Biochemist: The target is an RNA polymerase sigma factor 70 region 4 type 2 domain-containing protein from Planctomycetota: MTMTDDSGLVDEALRSAERGDVSPLEKLLDGYRPRLRRMVQVRLDHRMQGRVDASDVVQEAYLEASAKLDDYLHDRPMAPLAWLRLIAMRKLAGLYRYHLGTQGRDAHREISLDHAVAPEVTSDVLAAQLLGPLTSPSMAAQRAEHVIRLQQALERIDVVDREVLFLRHFEELTNQETAQVLGITKAAAWTRHVRALKHLRRILAEMPGGIEGFQP

The starting nanobody, numbered sequentially along its chain, is: DVQLVESGGGLVQAGGSLRVSCAASGRTSFISAMGWFRQAPGKEREFVAAINDVYGITYYADSVKGRFTISRDSAKNTVYLQMNSLKPEDTAVYYCAATWVQSTDALASEGGYKYWGQGTQVTVSS

Backbone model:
Amino acid sequence: MTMTDDSGLVDEALRSAERGDVSPLEKLLDGYRPRLRRMVQVRLDHRMQGRVDASDVVQEAYLEASAKLDDYLHDRPMAPLAWLRLIAMRKLAGLYRYHLGTQGRDAHREISLDHAVAPEVTSDVLAAQLLGPLTSPSMAAQRAEHVIRLQQALERIDVVDREVLFLRHFEELTNQETAQVLGITKAAAWTRHVRALKHLRRILAEMPGGIEGFQP
Amino acid sequence: DVQLVESGGGLVQAGGSLRVSCAASGRTSFISAMGWFRQAPGKEREFVAAINDVYGITYYADSVKGRFTISRDSAKNTVYLQMNSLKPEDTAVYYCAATWVQSTDALASEGGYKYWGQGTQVTVSS
């Protein structure tokens, strides 16, 4: 059974851990494994093919999380999924430095914000996620065209809006987890998400053939 | 719960190079990014450079681009700032900072950082 990201389940697992029983929290964390693998996989570009497997990165992240669980429970600065995300992404960044650059020896490698977001997230992957399943089988040809149009629209919005859409819809973070990742209030994260969707819809409405009734 | 200790400051001639480092200790598993700020006498503290582990990116203030390089040794929880082509205006106390925020754009602002070191003096003589 895959654990869902229900705030009630997270709260109960954390309360059990406060009482000394970490087993529910560990089970909750293990349920995040398929989502973490997807987060890692989308960020493995062609340069890492044959060098790094997403499942190995996820396994390494779980080993660190297990070793650091007491530290996490002491401070709890973020939700458990956001914490696992941080560990996994940090290990992935270290692997990029190891395979494509030398740690601490050549510090001329600069990775701009655009490279960190745009190259790691193809707009077609996010577009497919935002469209969801088709409501009618007769619209299968329209889905392919809609993915292309949504991909084009996503490339027109700024990186801040694209980031929040990716967090909420591809990574499926809750609003609270998104706020923690972004370092903003829950209200600001909500407002950003709503605004990003409105901007995306406006761009789609301006495009020939837009996407009728788009509501992710 | 997180302590940051800078080292490597000192006196250097204009045109020279210096490498400062910052070691993080304590509950470091939450650190998503580390950065450097500096404060010259009589001036406000300003951003120098940051490295974000979540996105694998670096940021630099315009005044140091091409001369300074930030890097991180994850095994040692240490961040480095290699400063080349130093100028007298680079004279300042350099502060290390760290955060658990995973934002892509919060790292150029003091407000994005939760932990601060005590600073290390860098002096560039003419």
């Amino acid at each position: 059974m895959t654990m869902t990201d229900d705030s009630g389940l997270v709260d109960e697992a954390l309360r059990s851990a406060e009482r000394g029983d970490v087993s529910p929290l560990e089970k909750l964390l293990d349920g995040y494994r398929p989502r973490l693998r997807r987060m890692v996989q989308v960020r493995l570009d062609h340069r890492m093919q044959g060098r790094v497997d997403a499942s190995d990165v996820v396994q390494e992240a779980y080993l660190e999380a297990s070793a650091k669980l007491d530290d996490y429970l002491h401070d709890r600065p973020m939700a458990p999924l956001a914490w696992l995300r941080l560990i996994a992404m940090r290990k992935l960044a270290g692997l990029y430095r190891y395979h494509l650059g030398t740690q601490g020896r050549d510090a001329h490698r600069e990775i701009s914000l655009d490279h960190a977001v745009a190259p790691e997230v193809t707009s077609d992957v996010l577009a497919a996620q935002l469209l969801g399943p088709l409501t009618s089988p007769s619209m299968a040809a329209q889905r392919a065209e809609h993915v292309i149009r949504l991909q084009q629209a996503l490339e027109r919005i700024d990186v801040v809006d694209r980031e929040v859409l990716f967090l909420r819809h591809f990574e499926e973070l809750t609003n609270q987890e998104t706020a923690q990742v972004l370092g903003i209030t829950k209200a600001a994260a909500w407002t950003r998400h709503v605004r990003a969707l409105k901007h995306l819809r406006r761009i789609l409405a301006e495009m020939p053939g837009g996407i009728e009734g788009f509501q992710p | 719960d997180v302590q940051l200790v800078e080292s490597g400051g000192g006196l250097v001639q204009a045109g020279g190079s210096l490498r400062v480092s910052c070691a993080a200790s304590g509950r470091t598993s939450f650190i998503s990014a580390m950065g450097w700020f500096r404060q010259a006498p009589g001036k406000e503290r300003e951003f120098v450079a940051a490295i974000n582990d979540v996105y694998g990116i670096t940021y630099y203030a315009d005044s140091v681009k091409g001369r300074f390089t930030i890097s991180r040794d994850s095994a040692k929880n240490t961040v480095y700032l290699q400063m080349n082509s130093l100028k007298p205006e680079d004279t300042a106390v350099y502060y290390c900072a760290a955060t658990w925020v995973q934002s892509t754009d919060a790292l150029a602002s003091e407000g994005g950082y939760k932990y601060w070191g005590q600073g290390t003096q860098v002096t560039v003589s003419s």

Structural biologist: Every structure and effect here comes from computer modelling of the interface, not from measurement.

Biochemist: What does the nanobody substitution R27T do, in CDR1?

Structural biologist: R27 forms salt bridges with target D71 and D75 and a hydrogen bond to H74. The variant outperforms the start in silico and becomes the reference. Threonine packs against D71 and hydrogen-bonds to D75, while binder D53 gains a salt bridge to target R90. A short polar side chain may let the loop settle better.

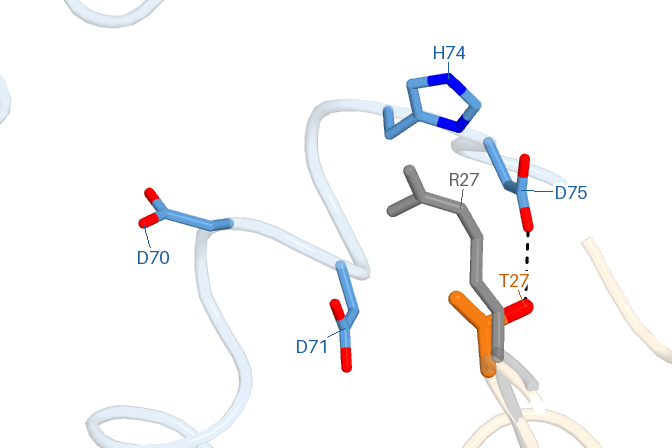
R27T beside target D71, H74 and D75, with the old side chain gray, the new one orange and target residues blue. Dashes in these pictures mark polar contacts in a single prediction; the discussion ignores those that don't recur across predictions.

Biochemist: How about F30W+I31E+D53F+T104G?

Structural biologist: In CDR1, F30 rests against target D71, Y72, D75, P77 and W83, and I31 grazes L86 and R90. D53 in CDR2 pairs with target R90, and T104 in CDR3 hydrogen-bonds to E163. In silico, this variant underperforms badly, with no reliable placement. Losing those polar partnerships could matter, but the substitutions cannot be separated.

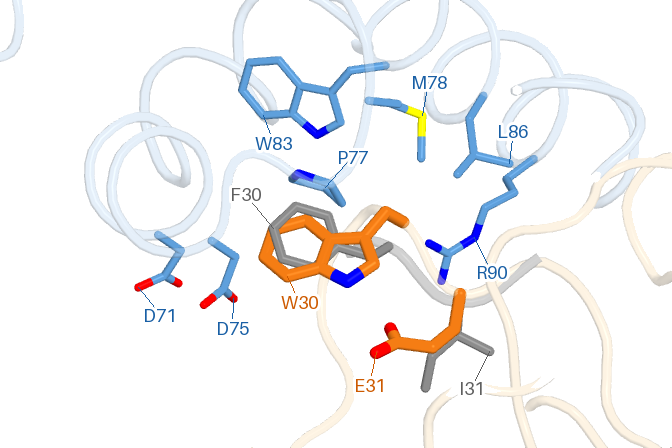
F30W and I31E near target D75, W83, L86 and R90.

Biochemist: And S32A+I57L?

Structural biologist: S32 in CDR1 touches target L86, and I57 in CDR2 touches L113. The pair outperforms the reference in silico and is kept. Alanine stays against L86, plausibly a better match for that nonpolar neighbor, while L57 has no lasting contact. Binder V101 also reaches target L182. Either substitution could be responsible.

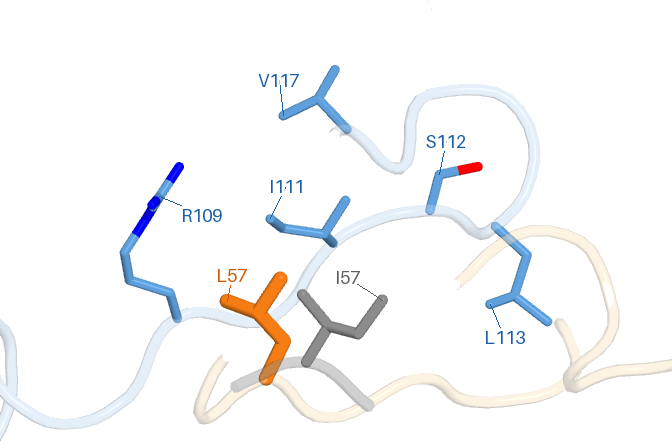
I57L with target I111, L113 and V117.

Biochemist: What happens with F30L+Y55V+Y59N+W100I?

Structural biologist: F30 sits on the target patch around P77 and W83, and W100 in CDR3 on P77 and M78. In CDR2, Y55 brushes target R85, A118 and E163, and Y59 meets L113. The result underperforms heavily in silico, and the model cannot dock it convincingly. Removing so much aromatic surface at once may be the problem.

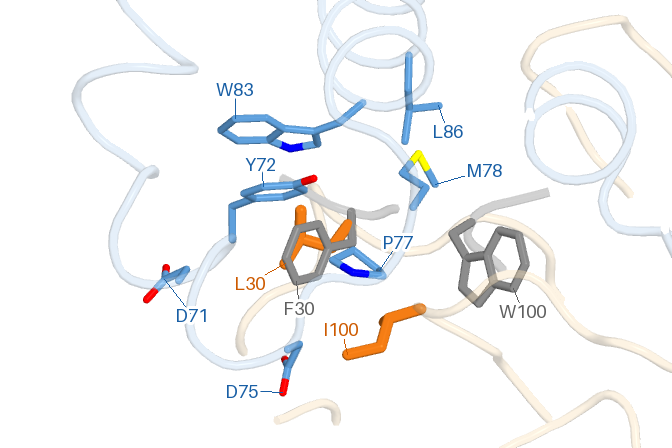
F30L and W100I near target Y72, P77, M78 and W83.

Biochemist: What about D53E+V54E, both in CDR2?

Structural biologist: D53 lies against target R90, and V54 against M89. This variant underperforms the reference by a wide margin in silico. E53 keeps its contact, and E54 even adds salt bridges to target R43 and R85, though binder V101 loses L182. Perhaps placing a charge against nonpolar M89 costs more than the bridges repay.

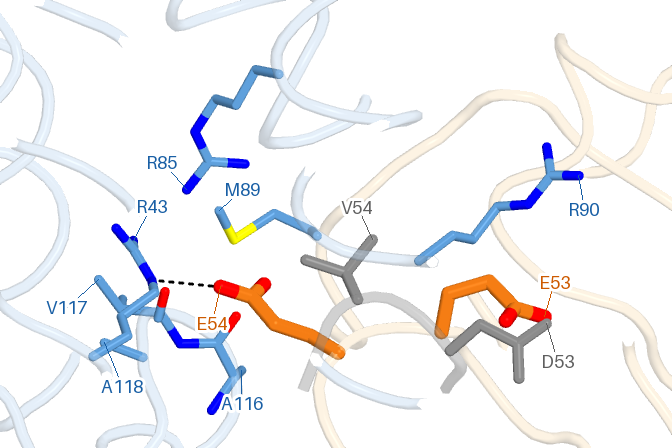
D53E and V54E with target R43, R85, M89 and R90.

Biochemist: How does I31D+T58W+Y59I+V101F fare?

Structural biologist: I31 makes a backbone hydrogen bond with target R90, and T58 in CDR2 pairs its backbone with I111. Y59 contacts target L113, while V101 in CDR3 contacts L182 and G183. It underperforms severely in silico, leaving its position uncertain. The bulky newcomers might crowd the interface, but that is conjecture.

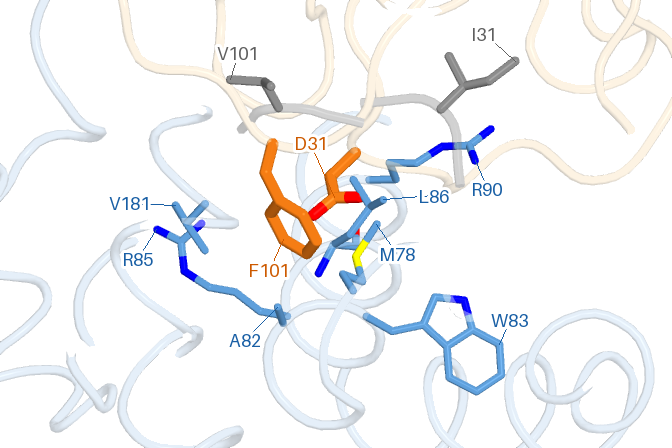
V101F and I31D, overlaid on the earlier design's pose, near target W83, L86, R90 and V181.

Biochemist: Take I31V+A33G+D53E+W100E.

Structural biologist: I31 and D53 both engage target R90, W100 covers P77 and M78, and A33 in CDR1 has no regular partner. Together these outperform the reference in silico, and all carry forward. V31 only skims target L86 and R90, G33 stays clear, and the glutamates inherit their predecessors' packing. The contacts don't explain the gain. Still, E53 is tolerated here, which casts suspicion on V54E in the earlier pair.

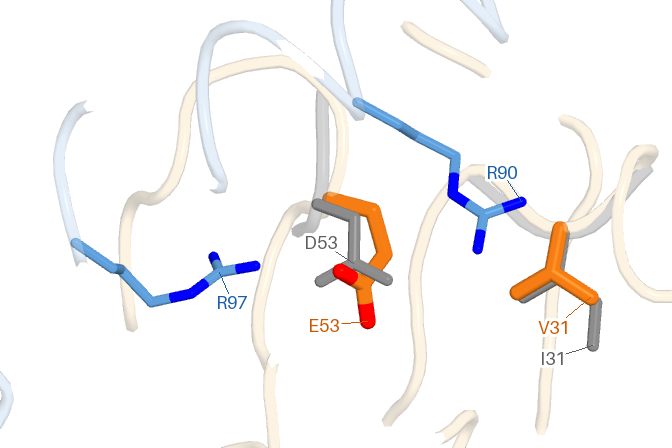
D53E and I31V with target R90 and R97.

Biochemist: Suppose those CDR2 positions revert, with E53D+L57I?

Structural biologist: E53 leans on target R90, and L57 now touches V117. In silico the variant is about level with the reference, which stays. D53 still meets R90, and I57 has no consistent contact. Either acid seems adequate beside that arginine.

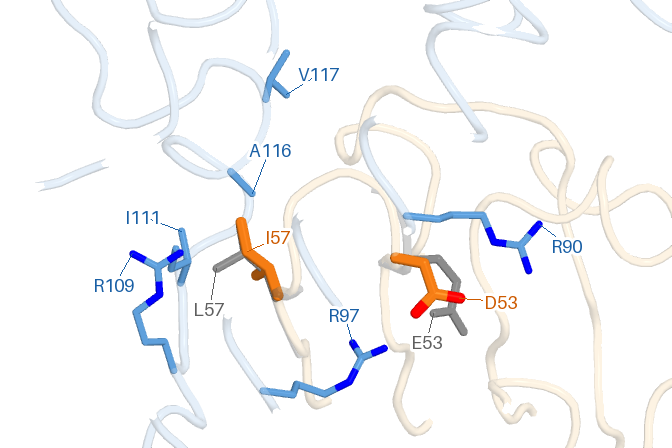
E53D and L57I near target R90, R97 and V117.

Biochemist: What comes of T28S+G56D+Y59L+Q102N?

Structural biologist: T28 in CDR1 has a backbone hydrogen bond to target R90. In CDR2, G56 skirts target A93 and R97, and Y59 contacts I111 and L113. Q102 in CDR3 hydrogen-bonds to target R85 and the backbones of A82 and V181, and packs against L86. This set underperforms sharply in silico, with no dependable complex. Asparagine may be too short for glutamine's network, although the other substitutions could contribute.

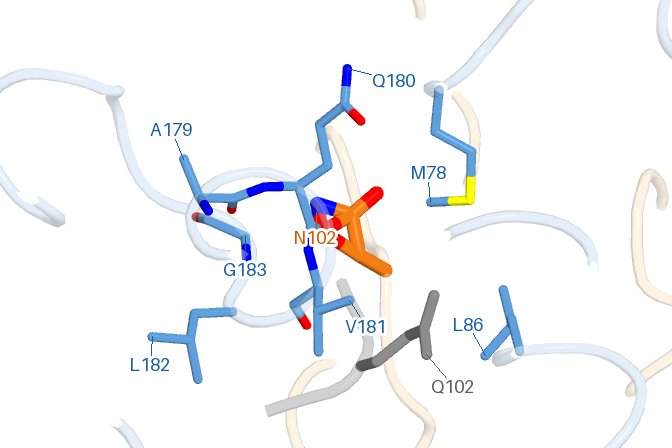
Q102N with target L86, V181 and L182.

Biochemist: And A108L alone, in CDR3?

Structural biologist: A108 packs against target L113. Leucine underperforms it in silico. The larger residue makes no stable contact, and binder Y55 loses target P119, so the extra bulk probably disturbs the local fit.

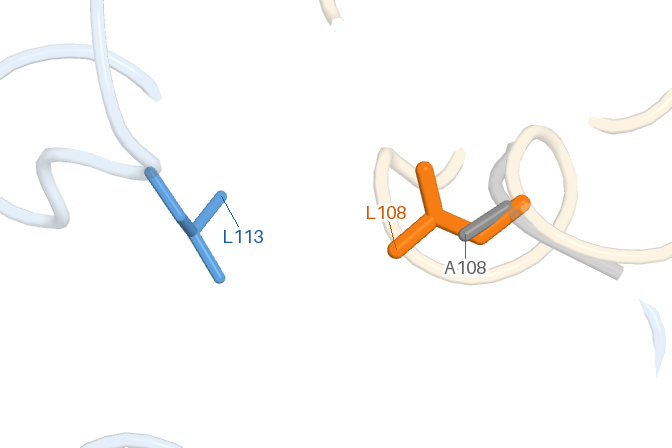
A108L beside target L113.

Biochemist: Where does T27Y+S29M+E53Q+G56S land?

Structural biologist: T27 touches target D71, and S29 in CDR1 hydrogen-bonds to W83. E53 meets target R90, while G56 lies near A93 and R97. The variant greatly underperforms in silico, and no trustworthy arrangement emerges. Methionine cannot replace the serine hydroxyl, and glutamine removes the charge beside R90, so several explanations are plausible.

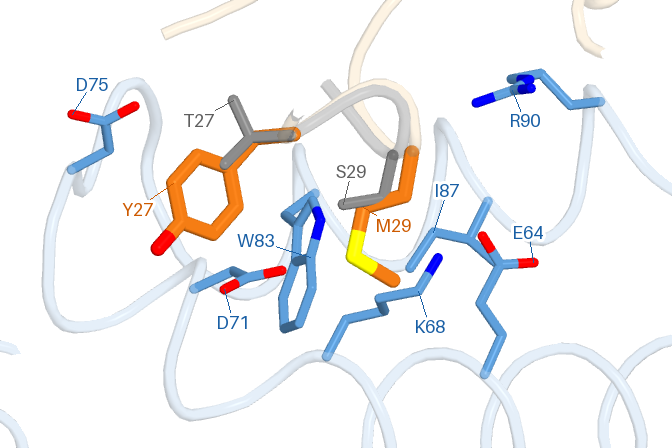
S29M and T27Y, overlaid on the earlier design's pose, near target D71, W83 and R90.

Biochemist: What of Y55F+S103L?

Structural biologist: Y55 hydrogen-bonds to target R85 and touches P119. S103 in CDR3 pairs its backbone with target V181 and contacts L182. The combination underperforms markedly in silico, and the nanobody docks differently. F55 now meets target L130, L131, L150, L204 and F214, while L103 meets H169 and L197. Losing the tyrosine hydroxyl or crowding position 103 may disfavor the original site.

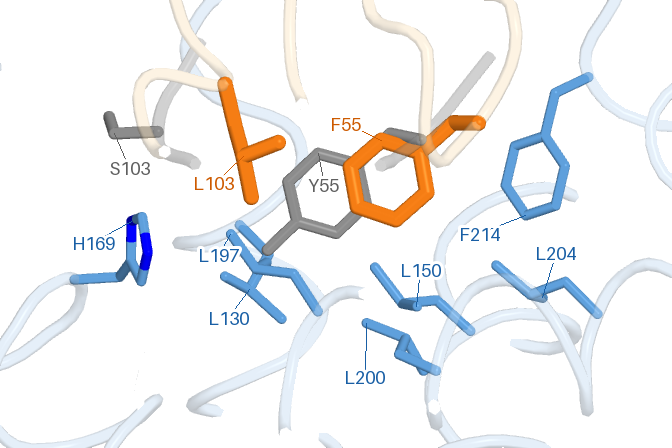
Y55F and S103L, with the old binder overlaid on the new pose, near target L130, H169, L197 and F214.

Biochemist: How about F30L+G56S+T58V+Q102T?

Structural biologist: F30 occupies the target's P77 and W83 patch, and Q102 links A82, R85 and V181. G56 only grazes target A93 and R97, as T58 does R109 and I111. In silico this falls far short of the reference, without a credible binding mode. Threonine probably lacks glutamine's reach, but its effect is not isolated.

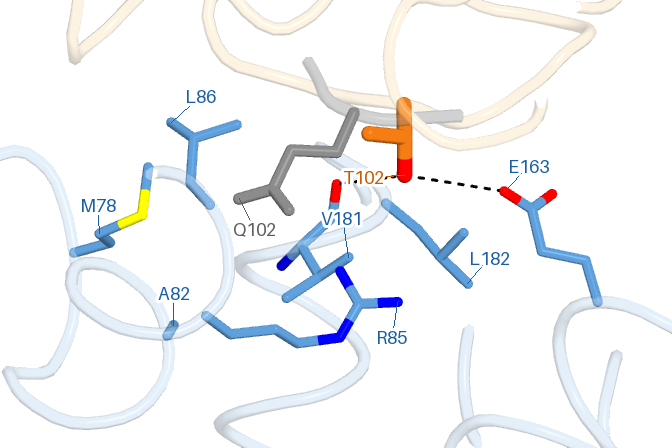
Q102T among target A82, R85, L86 and V181.

Biochemist: And S29Y+F30R+T58W+Q102W?

Structural biologist: S29 and F30 both contact target W83, T58 lightly touches R109 and I111, and Q102 holds its hydrogen-bond network. The variant underperforms drastically in silico and adopts another orientation. Y29 and R30 find no regular partners, W102 just brushes target L131, and W58 settles against H146, R149, G209 and I211. These large side chains may not fit the original interface.

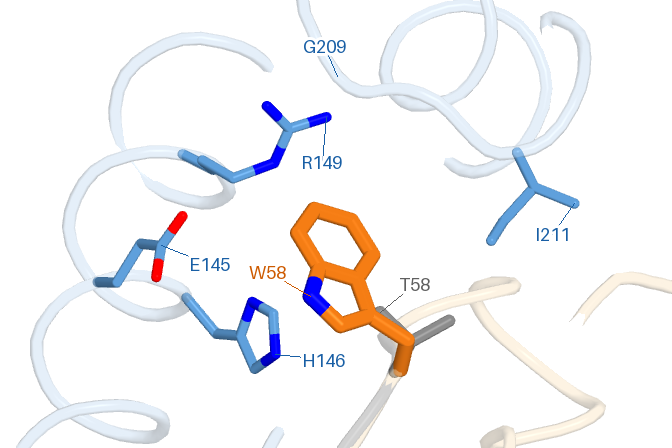
T58W, with the old binder overlaid on the new pose, near target H146, R149 and I211.

Biochemist: What does T104S do by itself?

Structural biologist: T104 currently makes only glancing contact with target V117 and A118. Serine performs much the same in silico, so the reference is unchanged. It lightly touches target V159 and E163 instead, suggesting that threonine's methyl group matters little here.

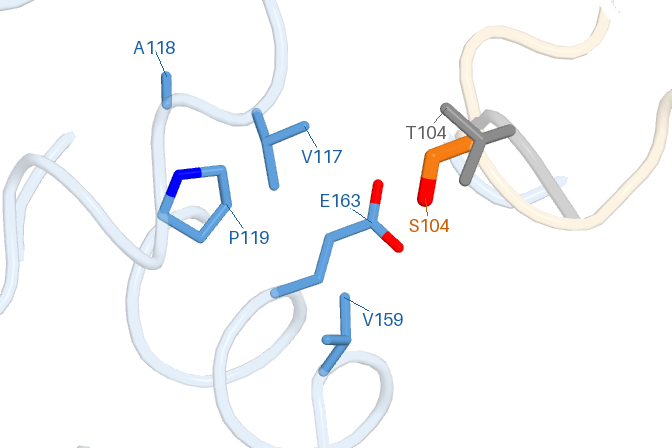
T104S near target V117, A118, V159 and E163.

Biochemist: What about F30V+L57T+S103A+T104S?

Structural biologist: F30 contacts target Y72, D75, P77 and W83, and L57 contacts V117. S103 engages target V181 and L182, while T104 skims V117 and A118. This variant outperforms the reference in silico and is retained. The pose shifts, putting V30 against target P77 and M78 and leaving T57 scarcely touching V117. A103 preserves serine's contacts, and S104 hydrogen-bonds to target E163. Smaller side chains may permit better seating, though T104S alone makes little difference.

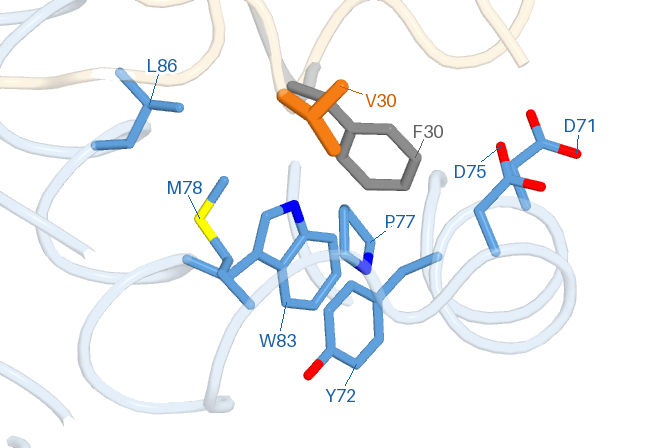
F30V with target P77, M78 and W83.

Biochemist: Which design comes out best overall?

Structural biologist: That last variant, which far outperforms the start in silico and has a confidently predicted interface. It carries R27T+F30V+I31V+S32A+A33G+D53E+L57T+W100E+S103A+T104S: DVQLVESGGGLVQAGGSLRVSCAASGTTSVVAGMGWFRQAPGKEREFVAAINEVYGTTYYADSVKGRFTISRDSAKNTVYLQMNSLKPEDTAVYYCAATEVQASDALASEGGYKYWGQGTQVTVSS

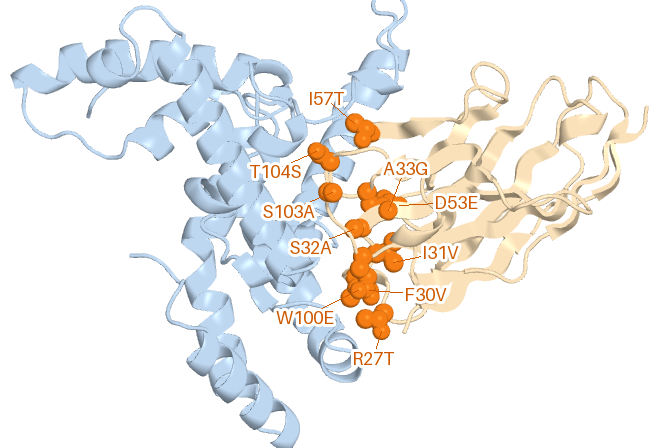
The whole final complex, with the target pale blue, the binder pale orange and side chains that differ from the start as orange spheres.

Biochemist: So what does this target want from a binder?

Structural biologist: In CDR3, the predictions favor Q102 reaching target A82, R85 and V181, flanked by compact V101 and A103 against L182, with a hydroxyl at binder position 104 near target E163. In CDR1 they favor small side chains: T27 by target D71, S29 bonding to W83, V30 on P77 and M78, and A32 on L86. In CDR2 they favor an acid at position 53 beside target R90, nonpolar V54 on M89, and Y55 bonding to R85. Binder positions 30 and 100 need not be aromatic.

They argue against enlarging binder A108 and, less certainly, against an acid at 54, bulk at 29 or 103, or replacing Q102, since those changes appear only in combinations. Throughout, modelled fit seems to matter more than added salt bridges or larger hydrophobic side chains.